User: What chemical problem does this site on an SDR family oxidoreductase pose?

Target: MTPSKKVVIVTGATSRIGEAIVQAFAATGASLVLVGRDRERGQRALESVQKLDCPAELMLGDVADSAFADQVINSTIERFGKVGVLVNSAGIIRRGSAVDTTDDDWRQTFDANVSCVFYFSRAAVKVTLPL

Starting minibinder: DFDYALSRFPLPLGGGQKLYVAVALPAPPSSPEESEARRRRLIREMVDFALDDDAEPSANAGVITQTAADGRRQVATLRLDAEGRLRVTRREQ

A model of the two together, with the target as the first chain:
């Protein structure tokens, strides 16, 4: 008996929590799509899960770009045939960390974080819902 | 500075298929030991929930929070409406 494998997309896969999430799903035998911006950290994360014999892809890009979110979801369907789990773990916004960060900068950071979660979630729902 | 908050919702998508969406963005800080233990527990629970084909959908689709150093919070809620559209609402606390 072979358990059905989930196909798991993790954005922010090179962040501390994203990496831990990736490893946790890899331990279950899931197929993984790792999404991030940093090529070197991304490549190391990809190699780490491939050593566990997990099918995996790395996709590099800007999670705040809705076209990139669509590309990630479509590539996942093309490669693995489905999407079962989406983990949005990208804290991708350069927060205003300067001494005098404005309320507008803080709000814009939140809006960008919400947008990237929305873009990926919408794309995933679209390819899995019946029309 | 932030720790991690994890919001989970299964989206029952018809035909017995589900999409599990999780949000794992920074949360208000806690002690380093508590942060690591909490993170490991939340990840384990997320994995178990995502792999449980019988898990019931959440009433809320997902919650995103961002907390400033002075304690102000912004909250966004994502949910799937009856027509299958993903909706976002926002508020500041």
């Amino acid at each position: 008996m072979t358990p059905s494998k989930k196909v798991v997309i993790v954005t922010g896969a090179t962040s501390r929590i994203g990496e831990a999430i990736v490893q946790a799903f890899a331990a279950t035998g899931a197929s993984l799509v790792l999404v991030g911006r940093d090529r070197e950290r991304g490549q190391r994360a990809l190699e780490s899960v491939q050593k566990l014999d997990c099918p995996a892809e790395l996709m590099l890009g800007d999670v705040a770009d809705s076209a990139f979110a669509d590309q990630v979801i479509n590539s996942t369907i093309e490669r693995f045939g489905k999407v079962g789990v989406l983990v949005n773990s990208a804290g991708i916004i350069r927060r205003g960390s300067a001494v005098d960060t404005t309320d507008d900068d803080w709000r814009q950071t939140f809006d960008a974080n919400v947008s990237c979660v929305f873009y990926f979630s919408r794309a995933a729902v679209k390819v899995t819902l019946p029309l | 500075d932030f720790d991690y908050a994890l919001s989970r919702f299964p989206l029952p998508l018809g035909g017995g298929q589900k999409l599990y969406v999780a949000v794992a963005l920074p949360a208000p800080p806690s002690s380093p030991e508590e942060s690591e233990a909490r993170r490991r527990r939340l990840i384990r629970e997320m994995v178990d929930f995502a792999l449980d084909d019988d898990a019931e959908p959440s009433a809320n689709a997902g919650v995103i929070t961002q907390t400033a150093a002075d304690g102000r919070r912004q909250v966004a809620t994502l949910r799937l409406d009856a027509e299958g559209r993903l909706r976002v609402t926002r508020r500041e606390q």

Expert: A binder must satisfy an exposed strand's backbone hydrogen bonds while covering greasy helices on either side. This one pairs its strand 2 with target Gly84 to Asn88, flanking it with its helix and sheet. All structures and binding outcomes here are computed, not measured.

User: Taking that binder as the reference, does Y20E/L25M/I64M/A68P affect binding at all?

Expert: Binder Tyr20 pairs with target Gly84 and Leu86. Yes, predicted binding weakens. Glu20 loses that pairing and target Trp106 loses some cover; either could contribute.

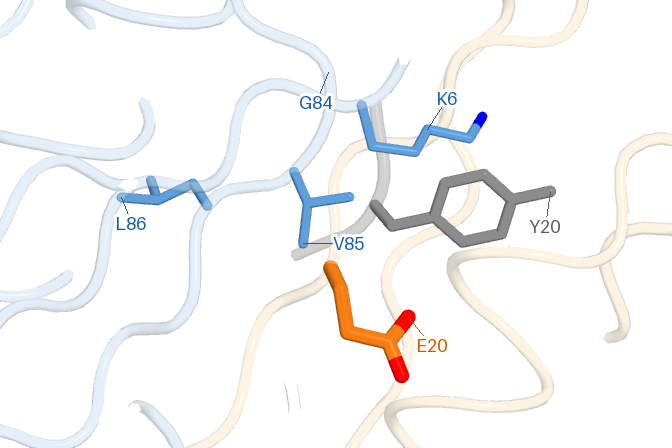
Y20E near target Gly84 to Leu86, with the old side chain gray, the new orange and the target blue. The close-ups each come from a single predicted structure, whose polar contacts are dashed; the text follows the consensus of the predictions, so the two can differ.

User: Does L25Q/M46Q/L80R weaken or strengthen association?

Expert: Met46, on the binder's helix, nestles against target Ile21, Phe25 and Val87. Modelled association weakens. Gln46 only grazes Phe25, perhaps being too polar for this patch.

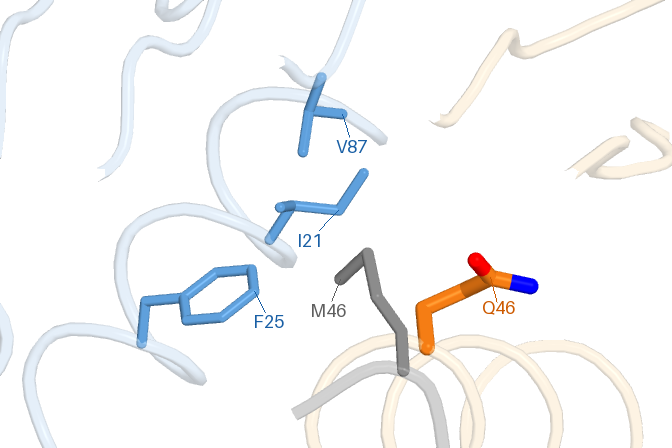
M46Q beside target Ile21, Phe25 and Val87.

User: Tell me what L19V/V23Q/R39F does to affinity.

Expert: Binder Leu19 and Val23, on strand 2, touch target Ala124 and Val117 respectively; helix residue Arg39 sits near target Arg16. Predicted affinity is about unchanged. Val19 meets target Leu86, and Gln23 loses its packing, possibly offsetting Phe39's relief of charge repulsion.

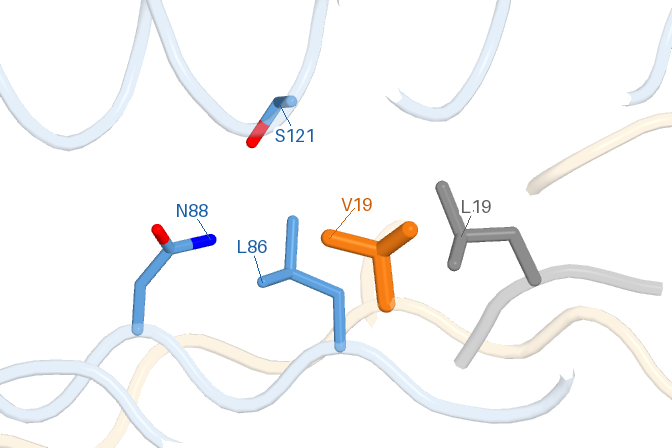
L19V, poses overlaid, near target Leu86, Asn88 and Ser121.

User: Which is predicted to bind more strongly, Q17R/Q74L/R87V/V88R or the reference?

Expert: In the binder's sheet, Gln74 lies against target Trp106, Arg107 and Phe110, and Val88 against target Phe118. The candidate is predicted stronger and becomes the reference. Leu74 keeps those neighbours, probably suiting their rings better. Arg88 hydrogen-bonds to target Ser115, and Arg17 to target Leu129's backbone. No substitution earns sole credit.

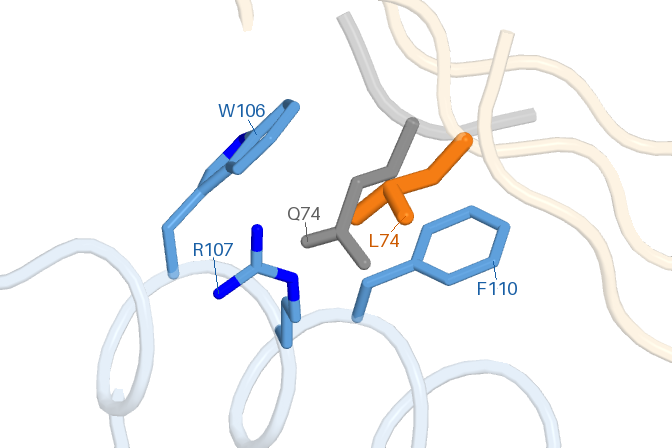
Q74L against target Trp106, Arg107 and Phe110.

User: Does Y4I/L13F/V21A/V87A change binding?

Expert: On binder strand 1, Tyr4 touches target Ile17, and Leu13 target Val125 and Thr128. Yes, computed binding weakens. Ile4 disengages, Phe13 moves to target Pro130, and the shifted binder loses a backbone bond to Gly84, a plausible cost.

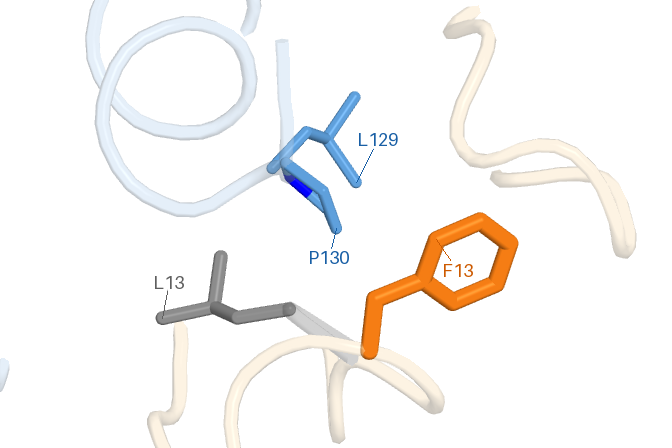
L13F, poses overlaid, near target Leu129 and Pro130.

User: Does Y20F/L86Y/R88N strengthen or weaken association?

Expert: Binder Tyr20 touches target Val85; on strand 5, binder Leu86 and Arg88 flank target Phe118. Predicted association weakens. Tyr86 adds target Val125, but Phe20 loses its Val85 contact and Asn88 the Ser115 bond, perhaps outweighing that gain.

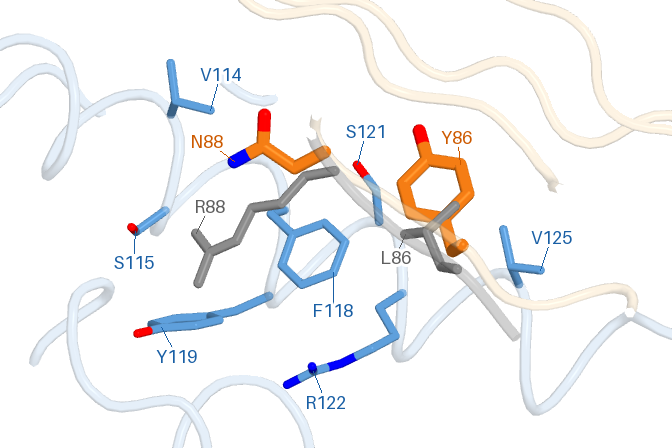
L86Y/R88N near target Ser115, Phe118 and Val125.

User: What does F9Y/L11R/A22L/R73Y do to affinity?

Expert: Binder Ala22 pairs with target Leu86 and Asn88. Predicted affinity falls sharply. No reliable bound arrangement emerges, so contacts cannot explain why.

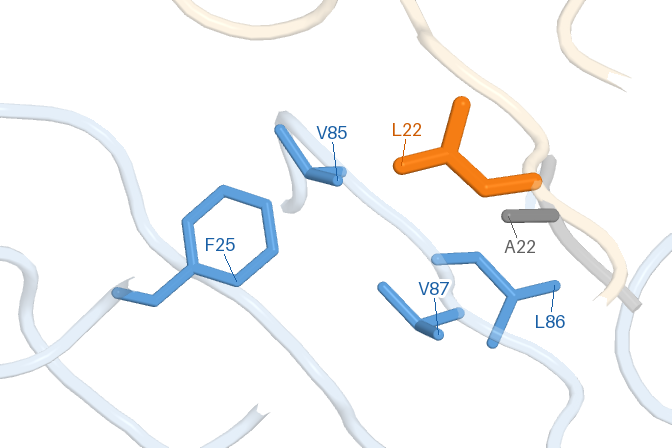
A22L near target Phe25 and Val85 to Val87.

User: Rank R17M/P26L/L74Y/L86M against the reference.

Expert: Binder Arg17 bonds to target Leu129, and Leu74 covers target Trp106. The reference is predicted stronger. Met86 preserves its position's contacts, but Met17 disengages and Tyr74 leaves Trp106, making those likelier causes.

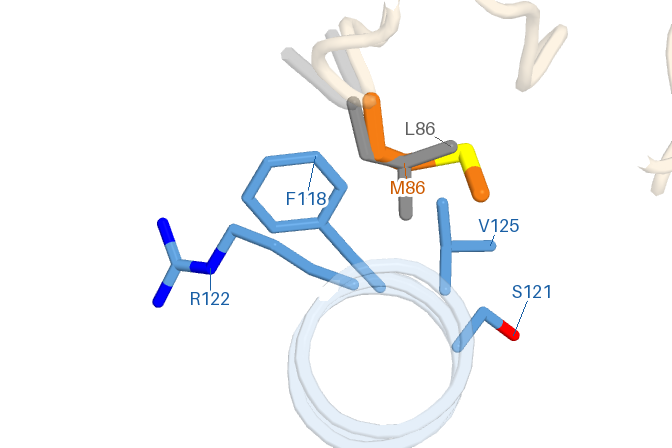
L86M beside target Phe118, Ser121 and Arg122.

User: Does Y4V/R8H/Y20H do anything to binding?

Expert: Binder Tyr4 touches target Ile17, Arg8 has no lasting partner, and Tyr20 pairs with the target strand. Yes, predicted binding strengthens greatly, making this the reference. His20 keeps the pairing, Val4 only brushes Ile17, and His8 stays unengaged. Elsewhere, binder Ala50 gains a hydrogen bond to target Lys6, but the contacts don't readily explain so large a gain.

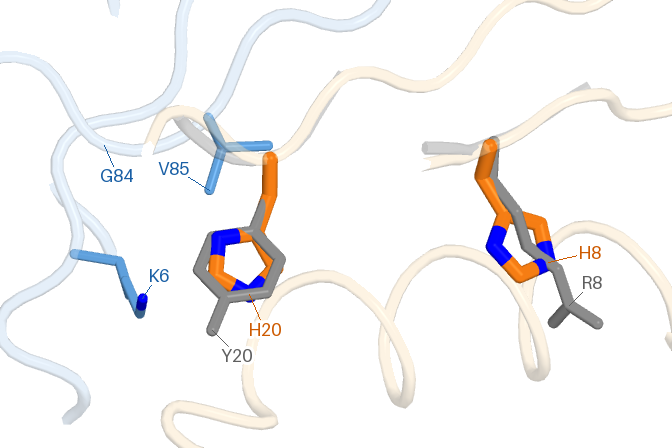
Y20H/R8H with target Lys6, Gly84 and Val85.

User: Does F2D/A22I/L25F/R88A weaken or strengthen association?

Expert: Binder loop residue Phe2 touches target Val99; Leu25, on strand 2, meets target Phe110 and Asn113. Modelled association weakens. Asp2 gains a salt bridge to target Arg95, apparently not enough when Phe25 leaves both partners and Ala88 scarcely reaches target Phe118.

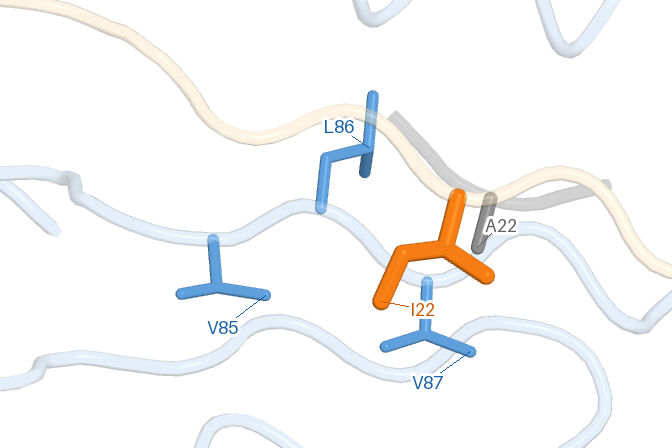
A22I beside target Val85 to Val87.

User: Tell me how L19E/R72T/A76E/R88K affects affinity.

Expert: Binder Leu19 lies along target Val83 to Leu86. On strand 4, Arg72 forms a salt bridge with target Asp103, and Ala76 faces target Phe110 and Val114. Predicted affinity drops steeply. Glu19 retains only Gly84, Thr72 loses the bridge, and Glu76 presses charge against hydrophobic residues, probably paying to shed water.

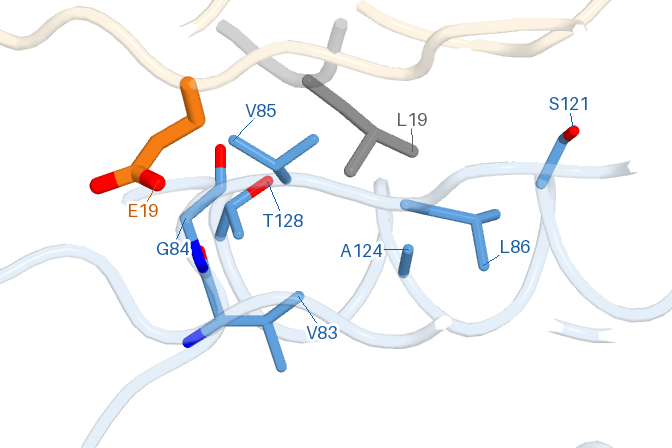
L19E near target Val83 to Leu86 and Ser121.

User: Which is expected to be stronger, Q66M/T67W/L78F/V87I or the reference?

Expert: In the binder's sheet, Gln66 hydrogen-bonds to target Trp106's backbone, and Leu78 touches target Val117 and Phe118. The reference is predicted far stronger. Met66 cannot donate that bond, and both it and Phe78 settle on target Phe110 and Val114 as the binder shifts, suggesting a disturbed fit.

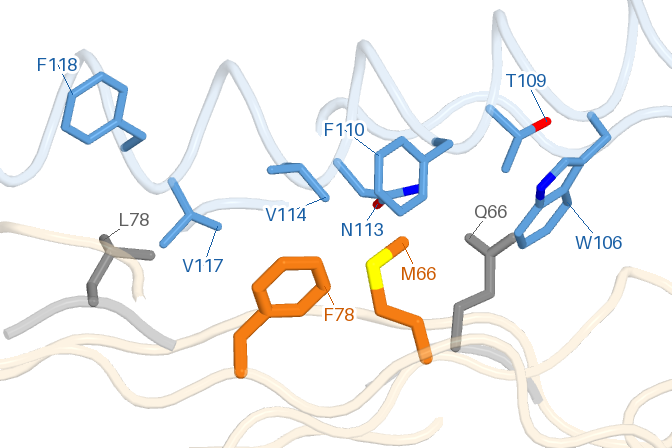
Q66M/L78F with target Trp106, Phe110, Val114 and Phe118.

User: Does L19F/A50G/R88Y alter binding at all?

Expert: Ala50, on the binder's helix, rests on target Phe25 and Val85. Yes, computed binding weakens greatly. Phe19 adds target Ala124 and Tyr88 trades target Ser115 for Val114, while Gly50 loses its packing. Glycine may also loosen the helix.

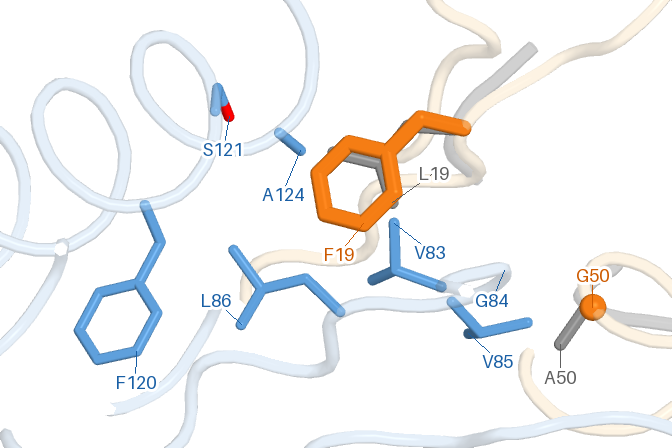
L19F/A50G with target Val83 to Leu86 and Ala124.

User: Does F2A/L11F/L78A strengthen or weaken association?

Expert: Binder Phe2 covers target Val99, and Leu78 target Val117 and Phe118. Predicted association weakens sharply. Neither alanine holds a contact, and Phe11 reaching target Val125 apparently cannot replace the lost hydrophobic cover.

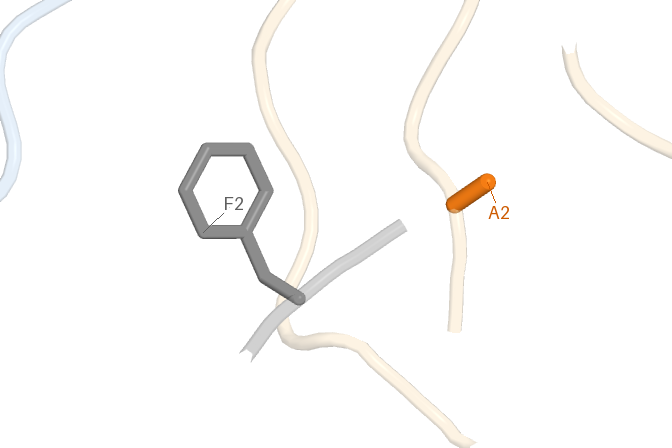
F2A, poses overlaid, with no target residue close enough to draw.

User: What happens to affinity with F2D/A22I/G62A/L74A?

Expert: Binder Phe2 meets target Val99, and Leu74 spans target Trp106, Arg107 and Phe110. Expected affinity falls. Ile22 adds target Val87, but Asp2 disengages and Ala74 loses Arg107, so reduced packing may be responsible.

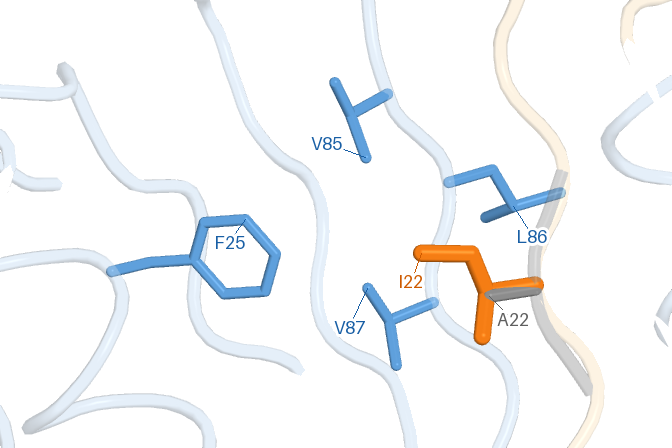
A22I near target Phe25 and Val87.

User: Rank F2V/V4F/R88A against the reference.

Expert: Binder Phe2 touches target Val99, Val4 grazes target Ile17, and Arg88 bonds to target Ser115. The designs are predicted equivalent, so the reference stays. Val2 finds target Ile93, Phe4 covers Ile17, and Ala88 still touches target Phe118. The Ser115 bond seems dispensable, or compensated.

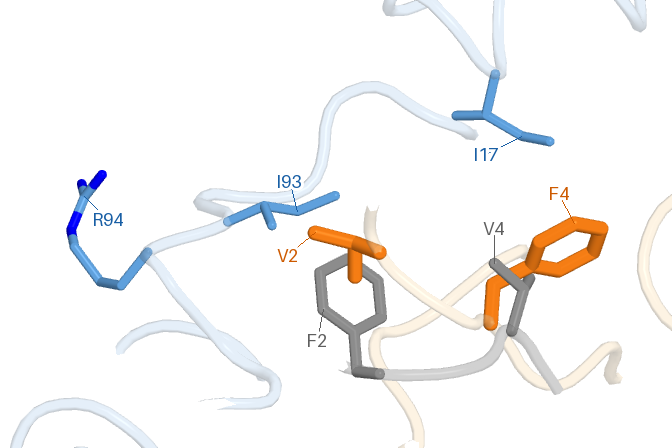
F2V/V4F, poses overlaid, near target Ile17, Ile93 and Arg94.

User: Does F2W/L19N/Q66Y/E92W make any difference to binding?

Expert: Binder Leu19 lines the target strand, Gln66 bonds to target Trp106, and Glu92, on strand 5, pairs with target Arg107. Yes, predicted binding is far weaker. No dependable complex emerges, so blaming any lost contact would be conjecture.

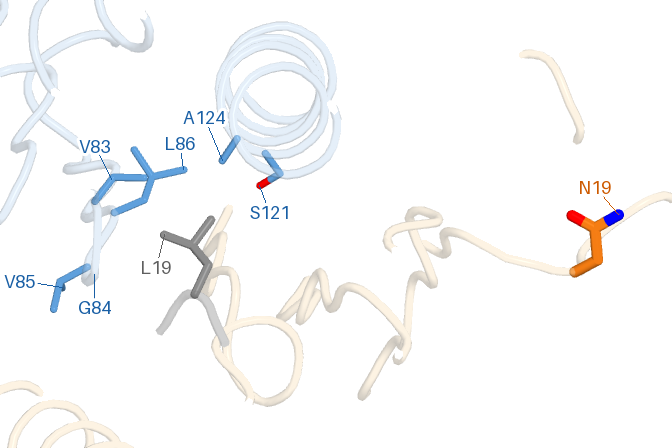
L19N, laid onto the reference pose, near target Val83 to Leu86.

User: Which design is best overall?

Expert: The one carrying Q17R/Q74L/R87V/V88R and Y4V/R8H/Y20H, predicted to bind far better than the start: DFDVALSHFPLPLGGGRKLHVAVALPAPPSSPEESEARRRRLIREMVDFALDDDAEPSANAGVITQTAADGRRLVATLRLDAEGRLVRTRREQ

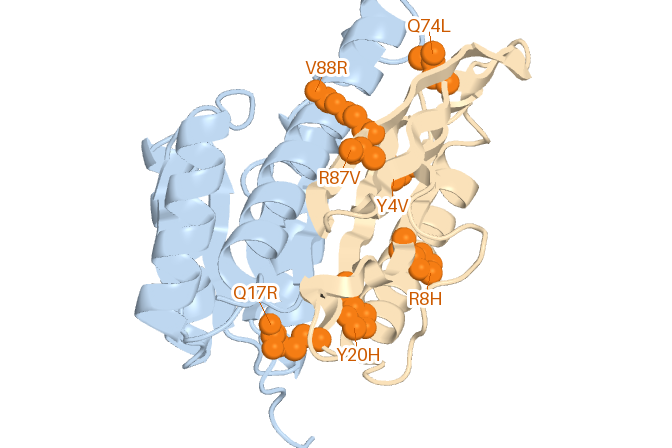
The final complex, target pale blue and binder pale orange, with substituted side chains as orange spheres.

User: What does this target want from a binder?

Expert: The predictions favor backbone pairing through binder positions 20, 22 and 24, with histidine at 20 and alanine at the others. Around that, they favor fitted hydrophobic side chains: binder Leu19 along the target strand, Met46 and Ala50 against target Phe25, and Leu74, Ala76 and Leu78 over target Trp106, Phe110 and Phe118. Binder Gln66, Arg72 and Glu92 supply polar contacts at the rim.

Because substitutions come in groups, these preferences are inferences. They argue against charge or polarity at binder positions 19, 46 and 76, shrinking 50 or 74, enlarging 22, and making 78 much larger or smaller.